# Design review: a minibinder for a Marispirochaeta DUF493 domain-containing protein

The starting design was a 69-residue minibinder with two helices joined by a loop, modelled against a DUF493 domain-containing protein from Marispirochaeta. Every structure and binding outcome here was computed, not measured.

Target sequence: MQDPADPDYPEGMNDSPQILYPARIMMKVIMSAKETEEENRRRIHDTVAPLGYQPSGFSSRLSRKGRWMSISFFAEVESNSALQKLYQTLAELPGAQVVL

Starting binder: SEEELEKEIEKILKEIEKLAKKILKVTGNYPFKATFKPDFKKMSKEEKLDLYELVVFLREEMLEYYESQ

Computed backbone of the complex, before any changes:
């Protein structure tokens, strides 16, 4: 929840840590395991490829009873604005719960 | 019991929100597109169990991510 009274709410953007770009960023998407790992990897690839990304280094984990999975990968990102668009694009992926 | 399950989900959600704020401070990214605010009155027991598995998993994945920063 974004709380406007929270001192870290948007005001922290001026003091955000600086990433030196271009950067190799590890991304992690938590999503439903109703689809297979291969299908979810394909969905991620197809989501980010139109933005010019070739995600690499895929790995995955399953939740204890296998209902949820995390999929990790690396992307080469040119700027903070590109990174924010990448987060936004991945968040729109059907079934995605969290993007890190 | 179902009441105990709901209380545990709420406890973990509070832990996750604190962790999300820490991640935001370190990375500049808030990891959720929307806040998890379940309406337990509208959920079956199976849906609550599924949510419980999710929030336990989120806590572990987010902690691992945060500690790798």
């Amino acid at each position: 929840m974004q709380d406007p009274a929270d001192p870290d709410y948007p005001e922290g953007m001026n003091d955000s840590p600086q990433i030196l770009y271009p950067a190799r960023i590890m991304m992690k998407v938590i999503m439903s395991a109703k689809e297979t790992e291969e299908e979810n990897r394909r969905r991620i690839h197809d989501t980010v490829a139109p933005l010019g990304y070739q995600p690499s280094g895929f790995s995955s984990r399953l939740s204890r009873k296998g209902r949820w999975m995390s999929i990790s990968f690396f992307a080469e990102v040119e700027s903070n604005s590109a990174l924010q668009k990448l987060y936004q694009t991945l968040a729109e992926l059907p079934g995605a719960q969290v993007v890190l | 019991s179902e009441e105990e399950l709901e209380k545990e989900i709420e406890k973990i959600l509070k832990e996750i929100e604190k962790l999300a704020k820490k991640i935001l401070k370190v990375t500049g990214n808030y990891p959720f597109k929307a806040t998890f605010k379940p309406d337990f009155k509208k959920m079956s027991k199976e849906e609550k169990l599924d949510l419980y598995e999710l929030v336990v998993f989120l806590r572990e994945e987010m902690l691992e991510y945060y500690e790798s920063q």

The binder's second helix lay across the target's strands, with F57 against target I30 and its neighbours, E53 at the target's S63–R67 loop, and E61 paired with target K28 and R61. The binder's loop reached target Y87 and A91 on a helix and V98–L100 on the last strand.

Each variant was built on the parent, the best design up to that point, and its substitutions were carried forward only if it was predicted to bind better. Substitutions always refer to the binder.

## 1. T27I + E53W + F57V

T27 grazed target P17. E53 hydrogen-bonded to the target's S63–R67 loop and formed a salt bridge with its R67, while F57 nestled among target I30, L62, S63, W68, M69 and S70. Computationally, this variant bound unfavorably compared with the parent.

The binder sat differently, with W53 against target R64, V57 against target R61 and I27 out of contact. Losing a polar anchor and a large hydrophobic side chain together probably explained the result.

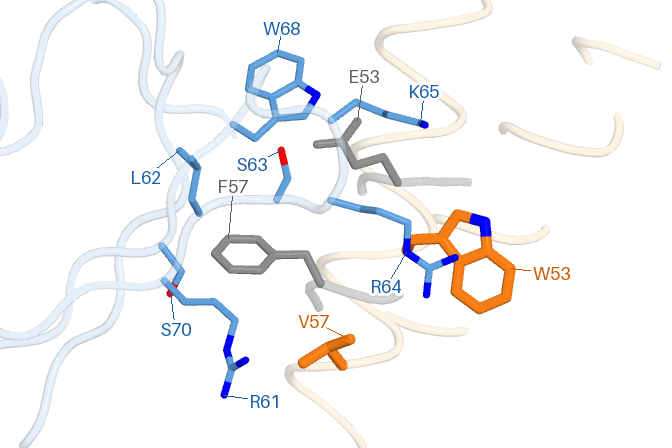
E53W and F57V near target R61, S63, R64 and W68, with old side chains gray, new ones orange and target residues blue. In every panel, a dashed line is a polar contact in that particular model; only those that persist from model to model count as bonds in the text.

## 2. V26I + N29Y

V26 brushed target P17, and the loop residue N29 rested on target Y87 while hydrogen-bonding to the target's V99 backbone. The predicted binding call was no change.

I26 brushed target I19. Y29 lost the hydrogen bond but lay against target Y87 and Q88, perhaps an even trade.

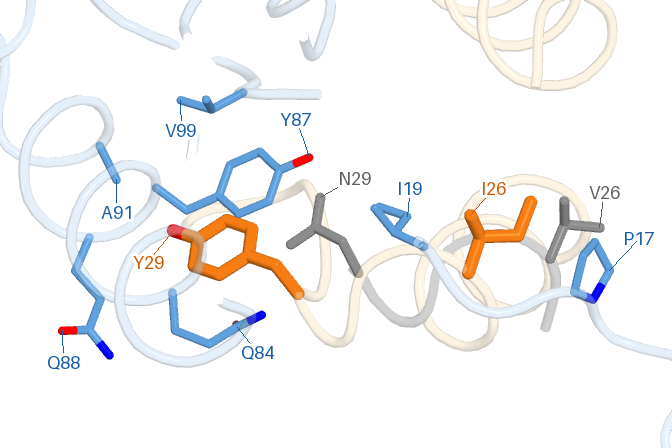
N29Y and V26I with target P17, I19, Y87, Q88 and V99.

## 3. K18V + D50K + Y65V

K18 had no lasting target contact. In the second helix, D50 formed a salt bridge with target R67 and hydrogen-bonded to target W68, while Y65 leaned on target M26 and L100. If tested, this variant would be expected to come out ahead of the parent, and it became the new parent.

K50 gave up the salt bridge but lay along target R67 and W68, keeping the backbone hydrogen bond. V65 met target K28 and L100, and V18 stayed clear. Binder E64 gained a salt bridge with target K28, which may have helped, but no single substitution could be credited.

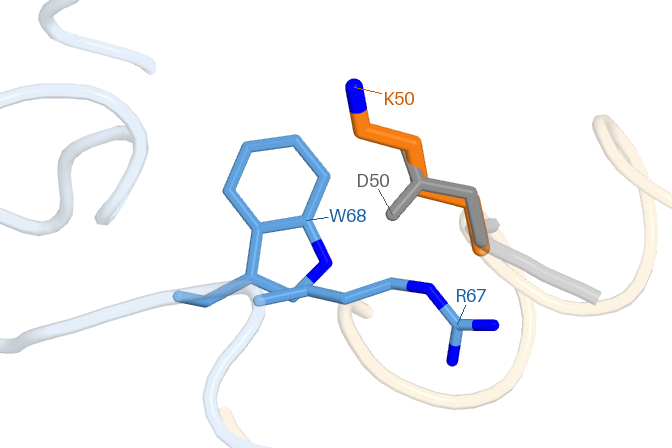
D50K beside target R67 and W68.

## 4. K21L + N29Y + M62I

K21 touched target P10, N29 engaged target Y87 and V99, and M62 rested on target L100. Predicted affinity was retained from the parent.

L21 lost contact and Y29 kept only target Y87, while binder T27 gained a backbone hydrogen bond to target N80. I62 still met target L100, suggesting that either hydrophobic side chain could serve there.

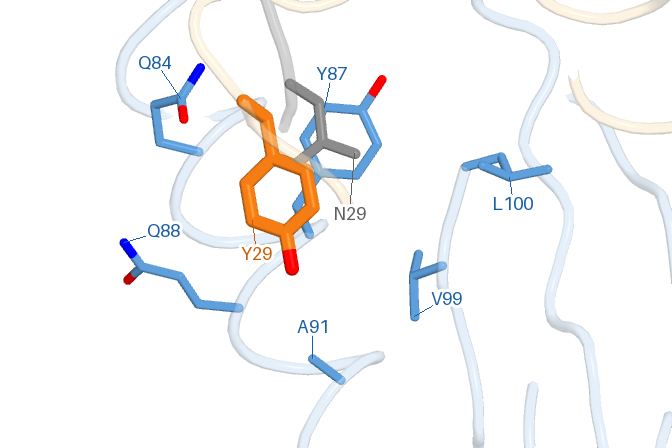
N29Y near target Y87, V99 and L100.

## 5. I23A + E61R

I23 skimmed target L100. E61 formed salt bridges with target K28 and R61 and hydrogen-bonded to target S70. In the models, this variant bound less favorably than the parent.

A23 lost contact. The new arginine made none of those polar bonds and put a positive charge next to the target's own R61. Repulsion was the likely cause, although I23A may have contributed.

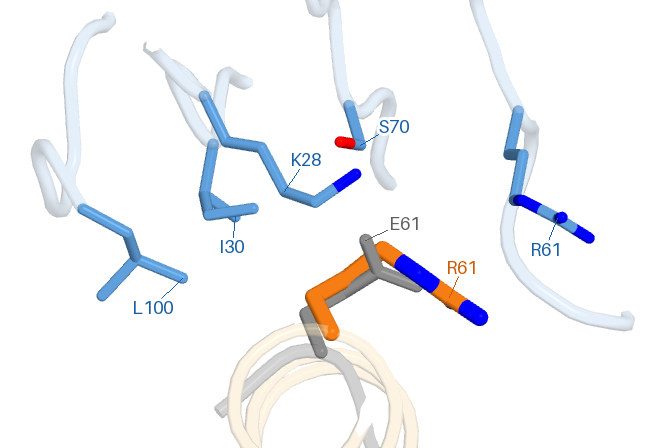
E61R among target K28, I30, R61 and S70.

## 6. E64D + V65F

E64 bridged target K28 and R61, and V65 touched target K28 and L100. The computed call on binding was no change.

The shorter D64 kept only the salt bridge to target R61, while F65 lay against target M26 and L100. This end of the helix seemed tolerant of changes in size.

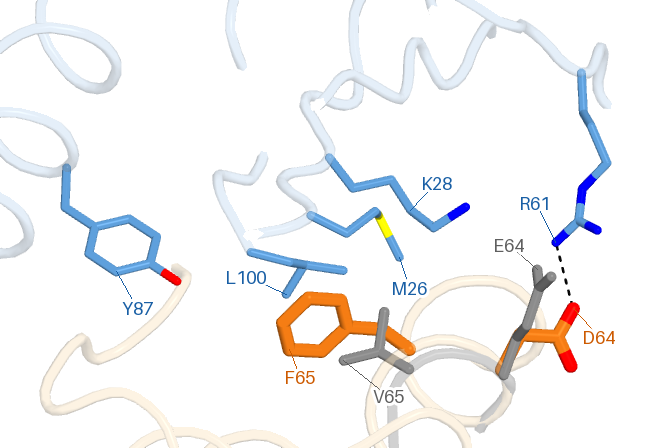
V65F and E64D with target M26, K28, R61 and L100.

## 7. K25L + P31R + E61L

K25 grazed target D15–P17, P31 sat on target L100, and E61 paired with target K28 and R61. In a test, this variant would be expected to finish level with the parent.

The binder shifted, and L25 grazed target M13 and S16. L61 lost the salt bridges but still touched target I30 and S70. Binder R31 hydrogen-bonded to target Y87 and the target's M26 backbone, possibly compensating.

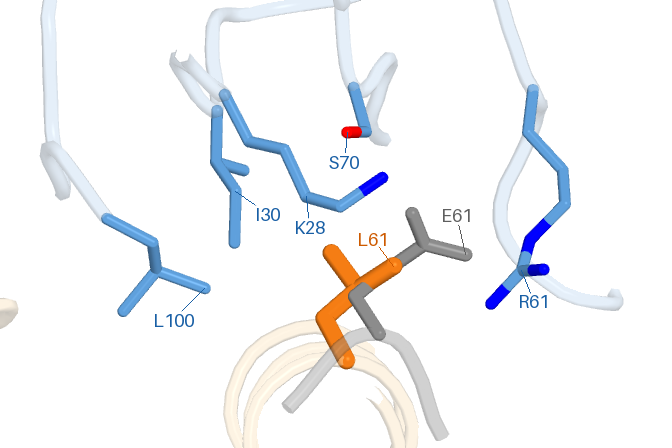
E61L among target K28, I30, R61 and S70.

## 8. K21M + K50F

K21 touched target P10, and K50 lay along target R67 and W68. Predicted affinity was diminished relative to the parent.

M21 lost contact. F50 kept target R67 and the backbone hydrogen bond to target W68, but no longer nestled against that tryptophan. Variant 4 had shed similar contacts without penalty, so the contacts alone did not explain this loss.

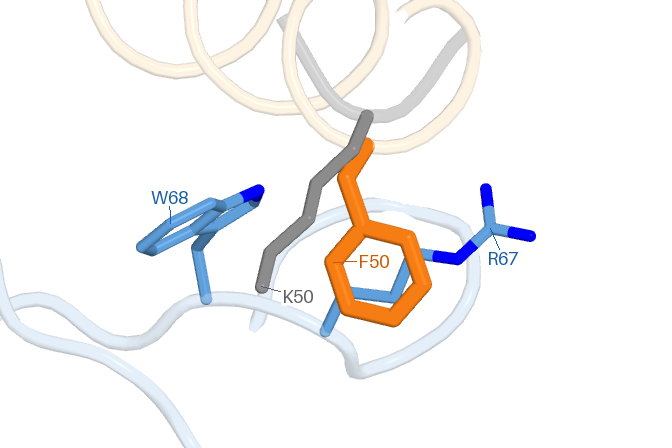
K50F beside target R67 and W68.

## 9. E53D + L54F

E53 gripped the target's S63–R67 loop, and its neighbour L54 rested on target W68. Computationally, the variant bound comparably to the parent.

The binder moved somewhat. D53 held target S63 and K65 but lost the salt bridge to target R67, presumably for lack of reach. F54 stayed on target W68, and its larger surface may have offset that loss.

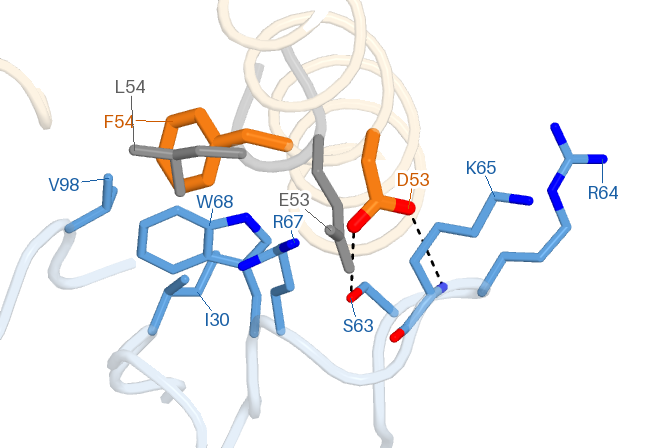
E53D and L54F with target S63, K65, R67 and W68.

## 10. K14M + Y30K

K14 made no lasting contact, and the loop residue Y30 touched target P10. The binding prediction was no change.

M14 stayed clear, while K30 formed a salt bridge with target D6. The binder shifted and lost hydrogen bonds to the target's V99 and A91 backbones, which may have cancelled any benefit.

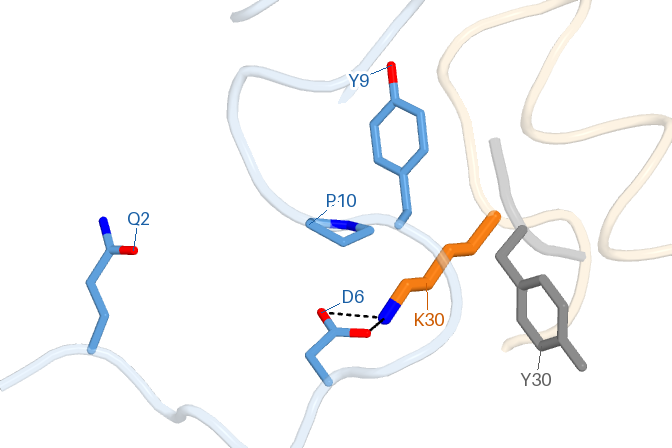
Y30K near target D6 and P10.

## 11. K14W + P31V + K33L

K14 lay outside the interface. In the loop, P31 sat on target L100 and K33 hydrogen-bonded to the target's A91 backbone. If tested, this variant would be expected to fall behind the parent.

W14 made no contact, V31 kept target L100, and L33 moved to target V98. The binder shifted, and its F32 left target V98 for A91 and V99. Rearranging the loop may have been costly, but the contacts singled out no cause.

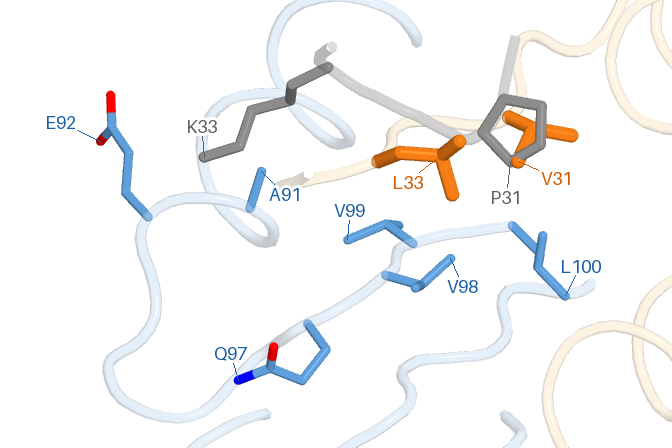
P31V and K33L with target A91, V98, V99 and L100.

## 12. L24Q + F36Q + L58K

L24 touched target P10 and M13, F36 had no steady partner, and L58 rested on target V98. Modelled affinity held at the parent's level.

Neither glutamine engaged the target, and the binder shifted. K58 lay against target I30, Q97 and V98 and hydrogen-bonded to the target's Q97 backbone. Its long aliphatic stem probably stood in for leucine.

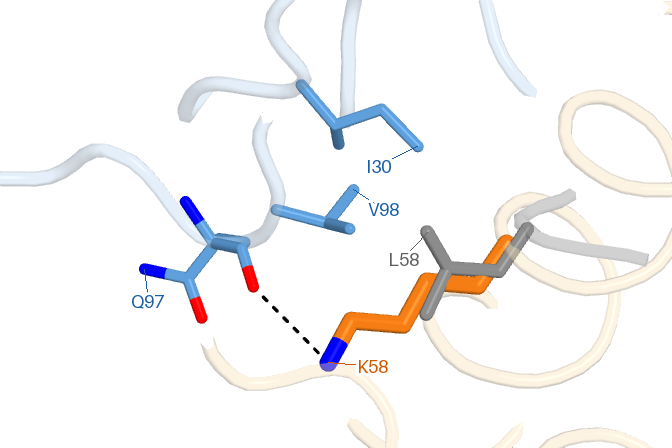
L58K with target I30, Q97 and V98.

## 13. N29Y + L54F

N29 engaged target Y87 and the target's V99 backbone, while L54 rested on target W68. Computationally, this variant bound favorably compared with the parent, and replaced it.

Y29 lay against target Y87, and F54 spanned target W68 and Q97. Binder T27 gained backbone hydrogen bonds to target N80 and Q84, while binder K33 let go of target A91. Each substitution had been in variants that only tied, so pairing aromatic residues against both target rings may have mattered, or earlier companion substitutions may have masked a benefit.

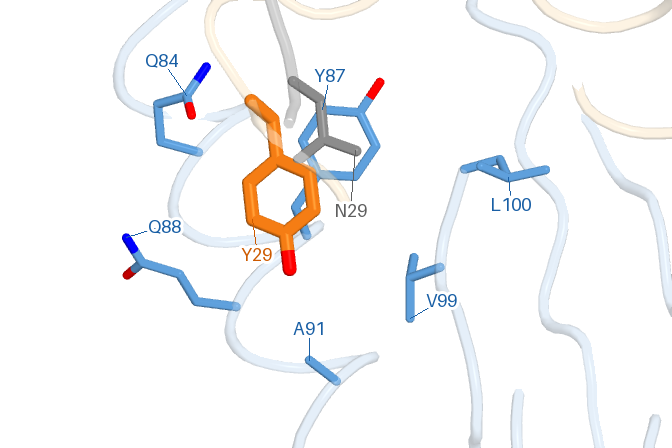
N29Y near target Q84, Y87 and V99.

## 14. V26I + F57L

V26 now touched target P17 and I19, and F57 contacted target I30, R61–S63 and W68–S70. The predicted call on binding was no change.

I26 kept target I19. L57 kept target R61, S63, W68 and S70, while binder F54 picked up target I30, possibly covering for the smaller side chain.

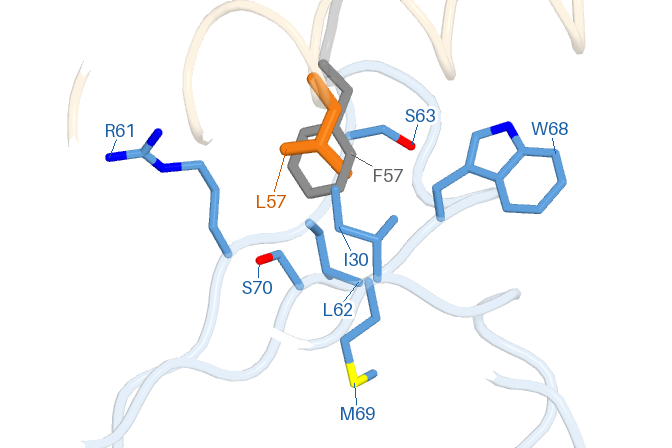
F57L among target I30, R61, S63, W68 and S70.

## 15. K22L + F57L + E64D

K22 had no steady partner, F57 lay on the target's strands, and E64 touched target M26 and bridged target K28 and R61. If tested, the variant would be expected to match the parent.

L22 stayed clear, and L57 again ceded target I30 to binder F54. D64 kept target M26 and the salt bridge to target K28, which apparently sufficed.

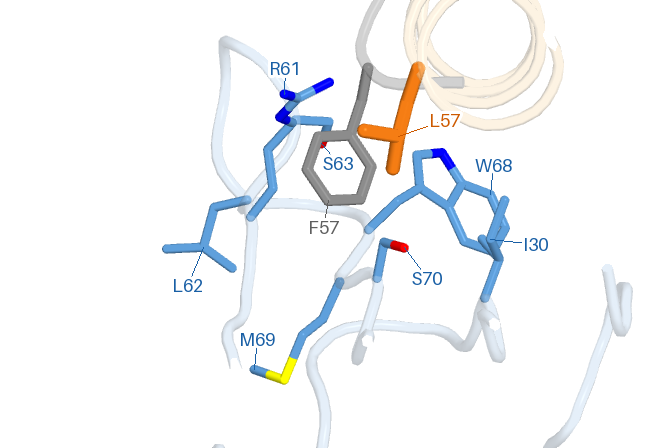
F57L with target I30, R61, W68 and S70.

## 16. L5I + V26I + E64D

L5 lay outside the interface, V26 touched target P17 and I19, and E64 met target M26, K28 and R61. Predicted affinity was retained.

I5 made no contact, I26 kept target I19, and D64 held only target K28. These conservative substitutions preserved hydrophobicity and charge, probably explaining the tie.

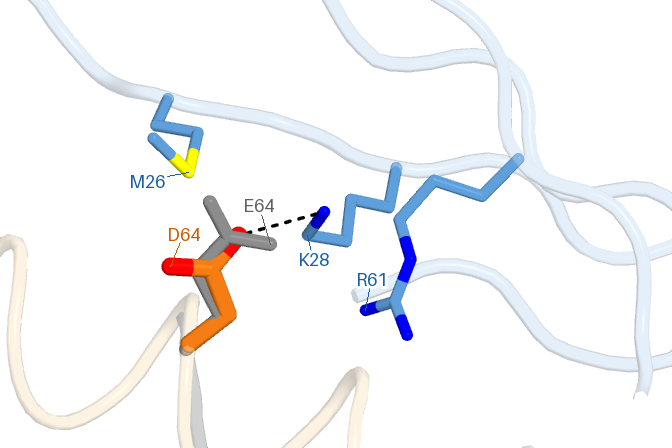
E64D near target M26, K28 and R61.

## 17. V26M + F54H + Q69R

V26 touched target P17 and I19, F54 spanned target W68 and Q97, and the terminal Q69 skimmed target I19, I25 and M26. In the models, this variant bound unfavorably compared with the parent.

M26 of the binder only grazed target P17–I19, and R69 met target I19. H54 kept target W68 but lost Q97. A more polar ring at 54 and a looser fit at 26 were both plausible causes.

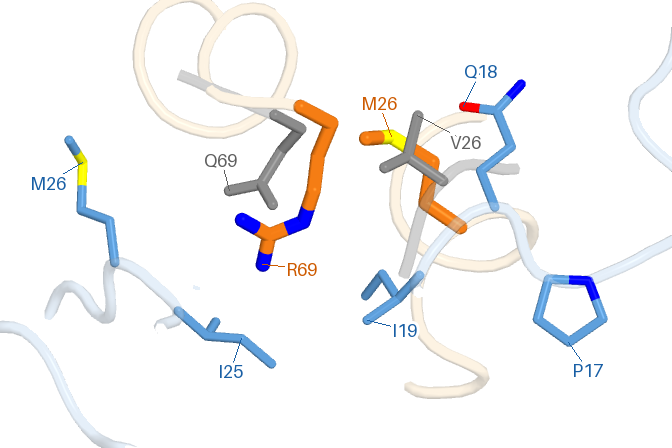
Q69R and V26M with target P17, Q18, I19, I25 and M26.

## 18. F57L + S68N

F57 lay among target I30, R61–S63 and W68–S70, and S68 touched target M26 from the end of the second helix. The computed binding call was no change.

N68 kept that contact. L57 again held target R61, S63, W68 and S70 while binder F54 reached target I30, suggesting that leucine was large enough in this setting.

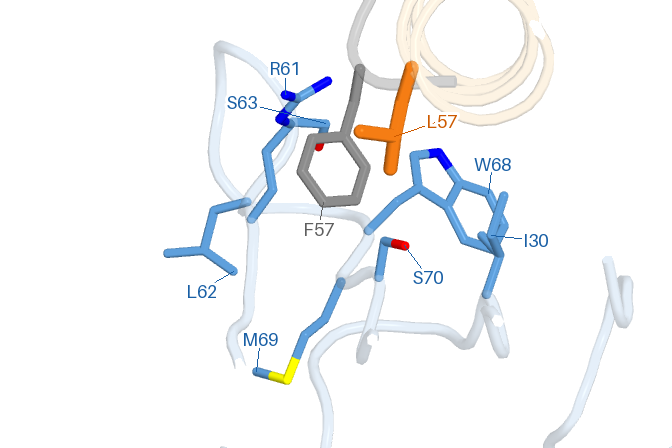
F57L beside target I30, S63, W68 and S70.

## The best design

Variant 13 was the best overall, carrying K18V + N29Y + D50K + L54F + Y65V. It was predicted to bind better than the start, with a confidently modelled interface.

Final binder: SEEELEKEIEKILKEIEVLAKKILKVTGYYPFKATFKPDFKKMSKEEKLKLYEFVVFLREEMLEVYESQ

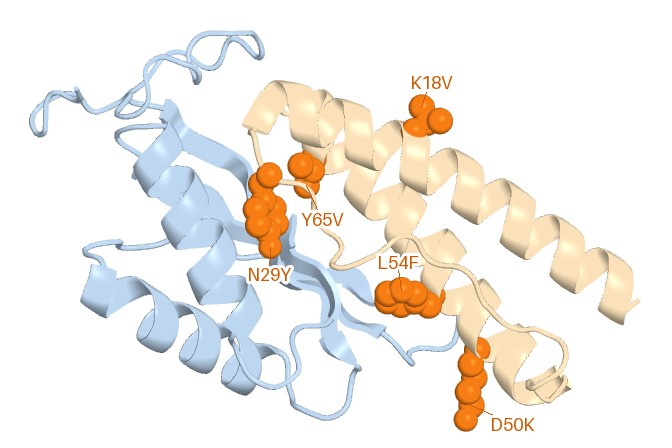
The final complex, with the target pale blue, the binder pale orange and side chains that differ from the start shown as orange spheres.

## What the target wants

The predictions favored a hydrophobic helix face on the target's strands. Binder position 57 suited phenylalanine, or leucine when F54 was present. Aromatic residues at 54 and 29, against target W68 and Y87, were favored as a pair. Binder P31, F32, L58, M62 and V65 covered target V98 and L100, with some latitude at 58, 62 and 65.

Around this core, the models favored acids: binder E53 for the target's S63–R67 loop, and E61 and E64 for target K28 and R61. Aspartate was tolerated at 64, and variants with aspartate at 53 or leucine at 61 also tied. Position 50 did not appear to need an acid.

The predictions argued against arginine at 61, tryptophan at 53 with valine at 57, histidine at 54, phenylalanine at 50, and P31V + K33L in the loop. Each came with other substitutions, so these cautions apply most firmly to the combinations tried.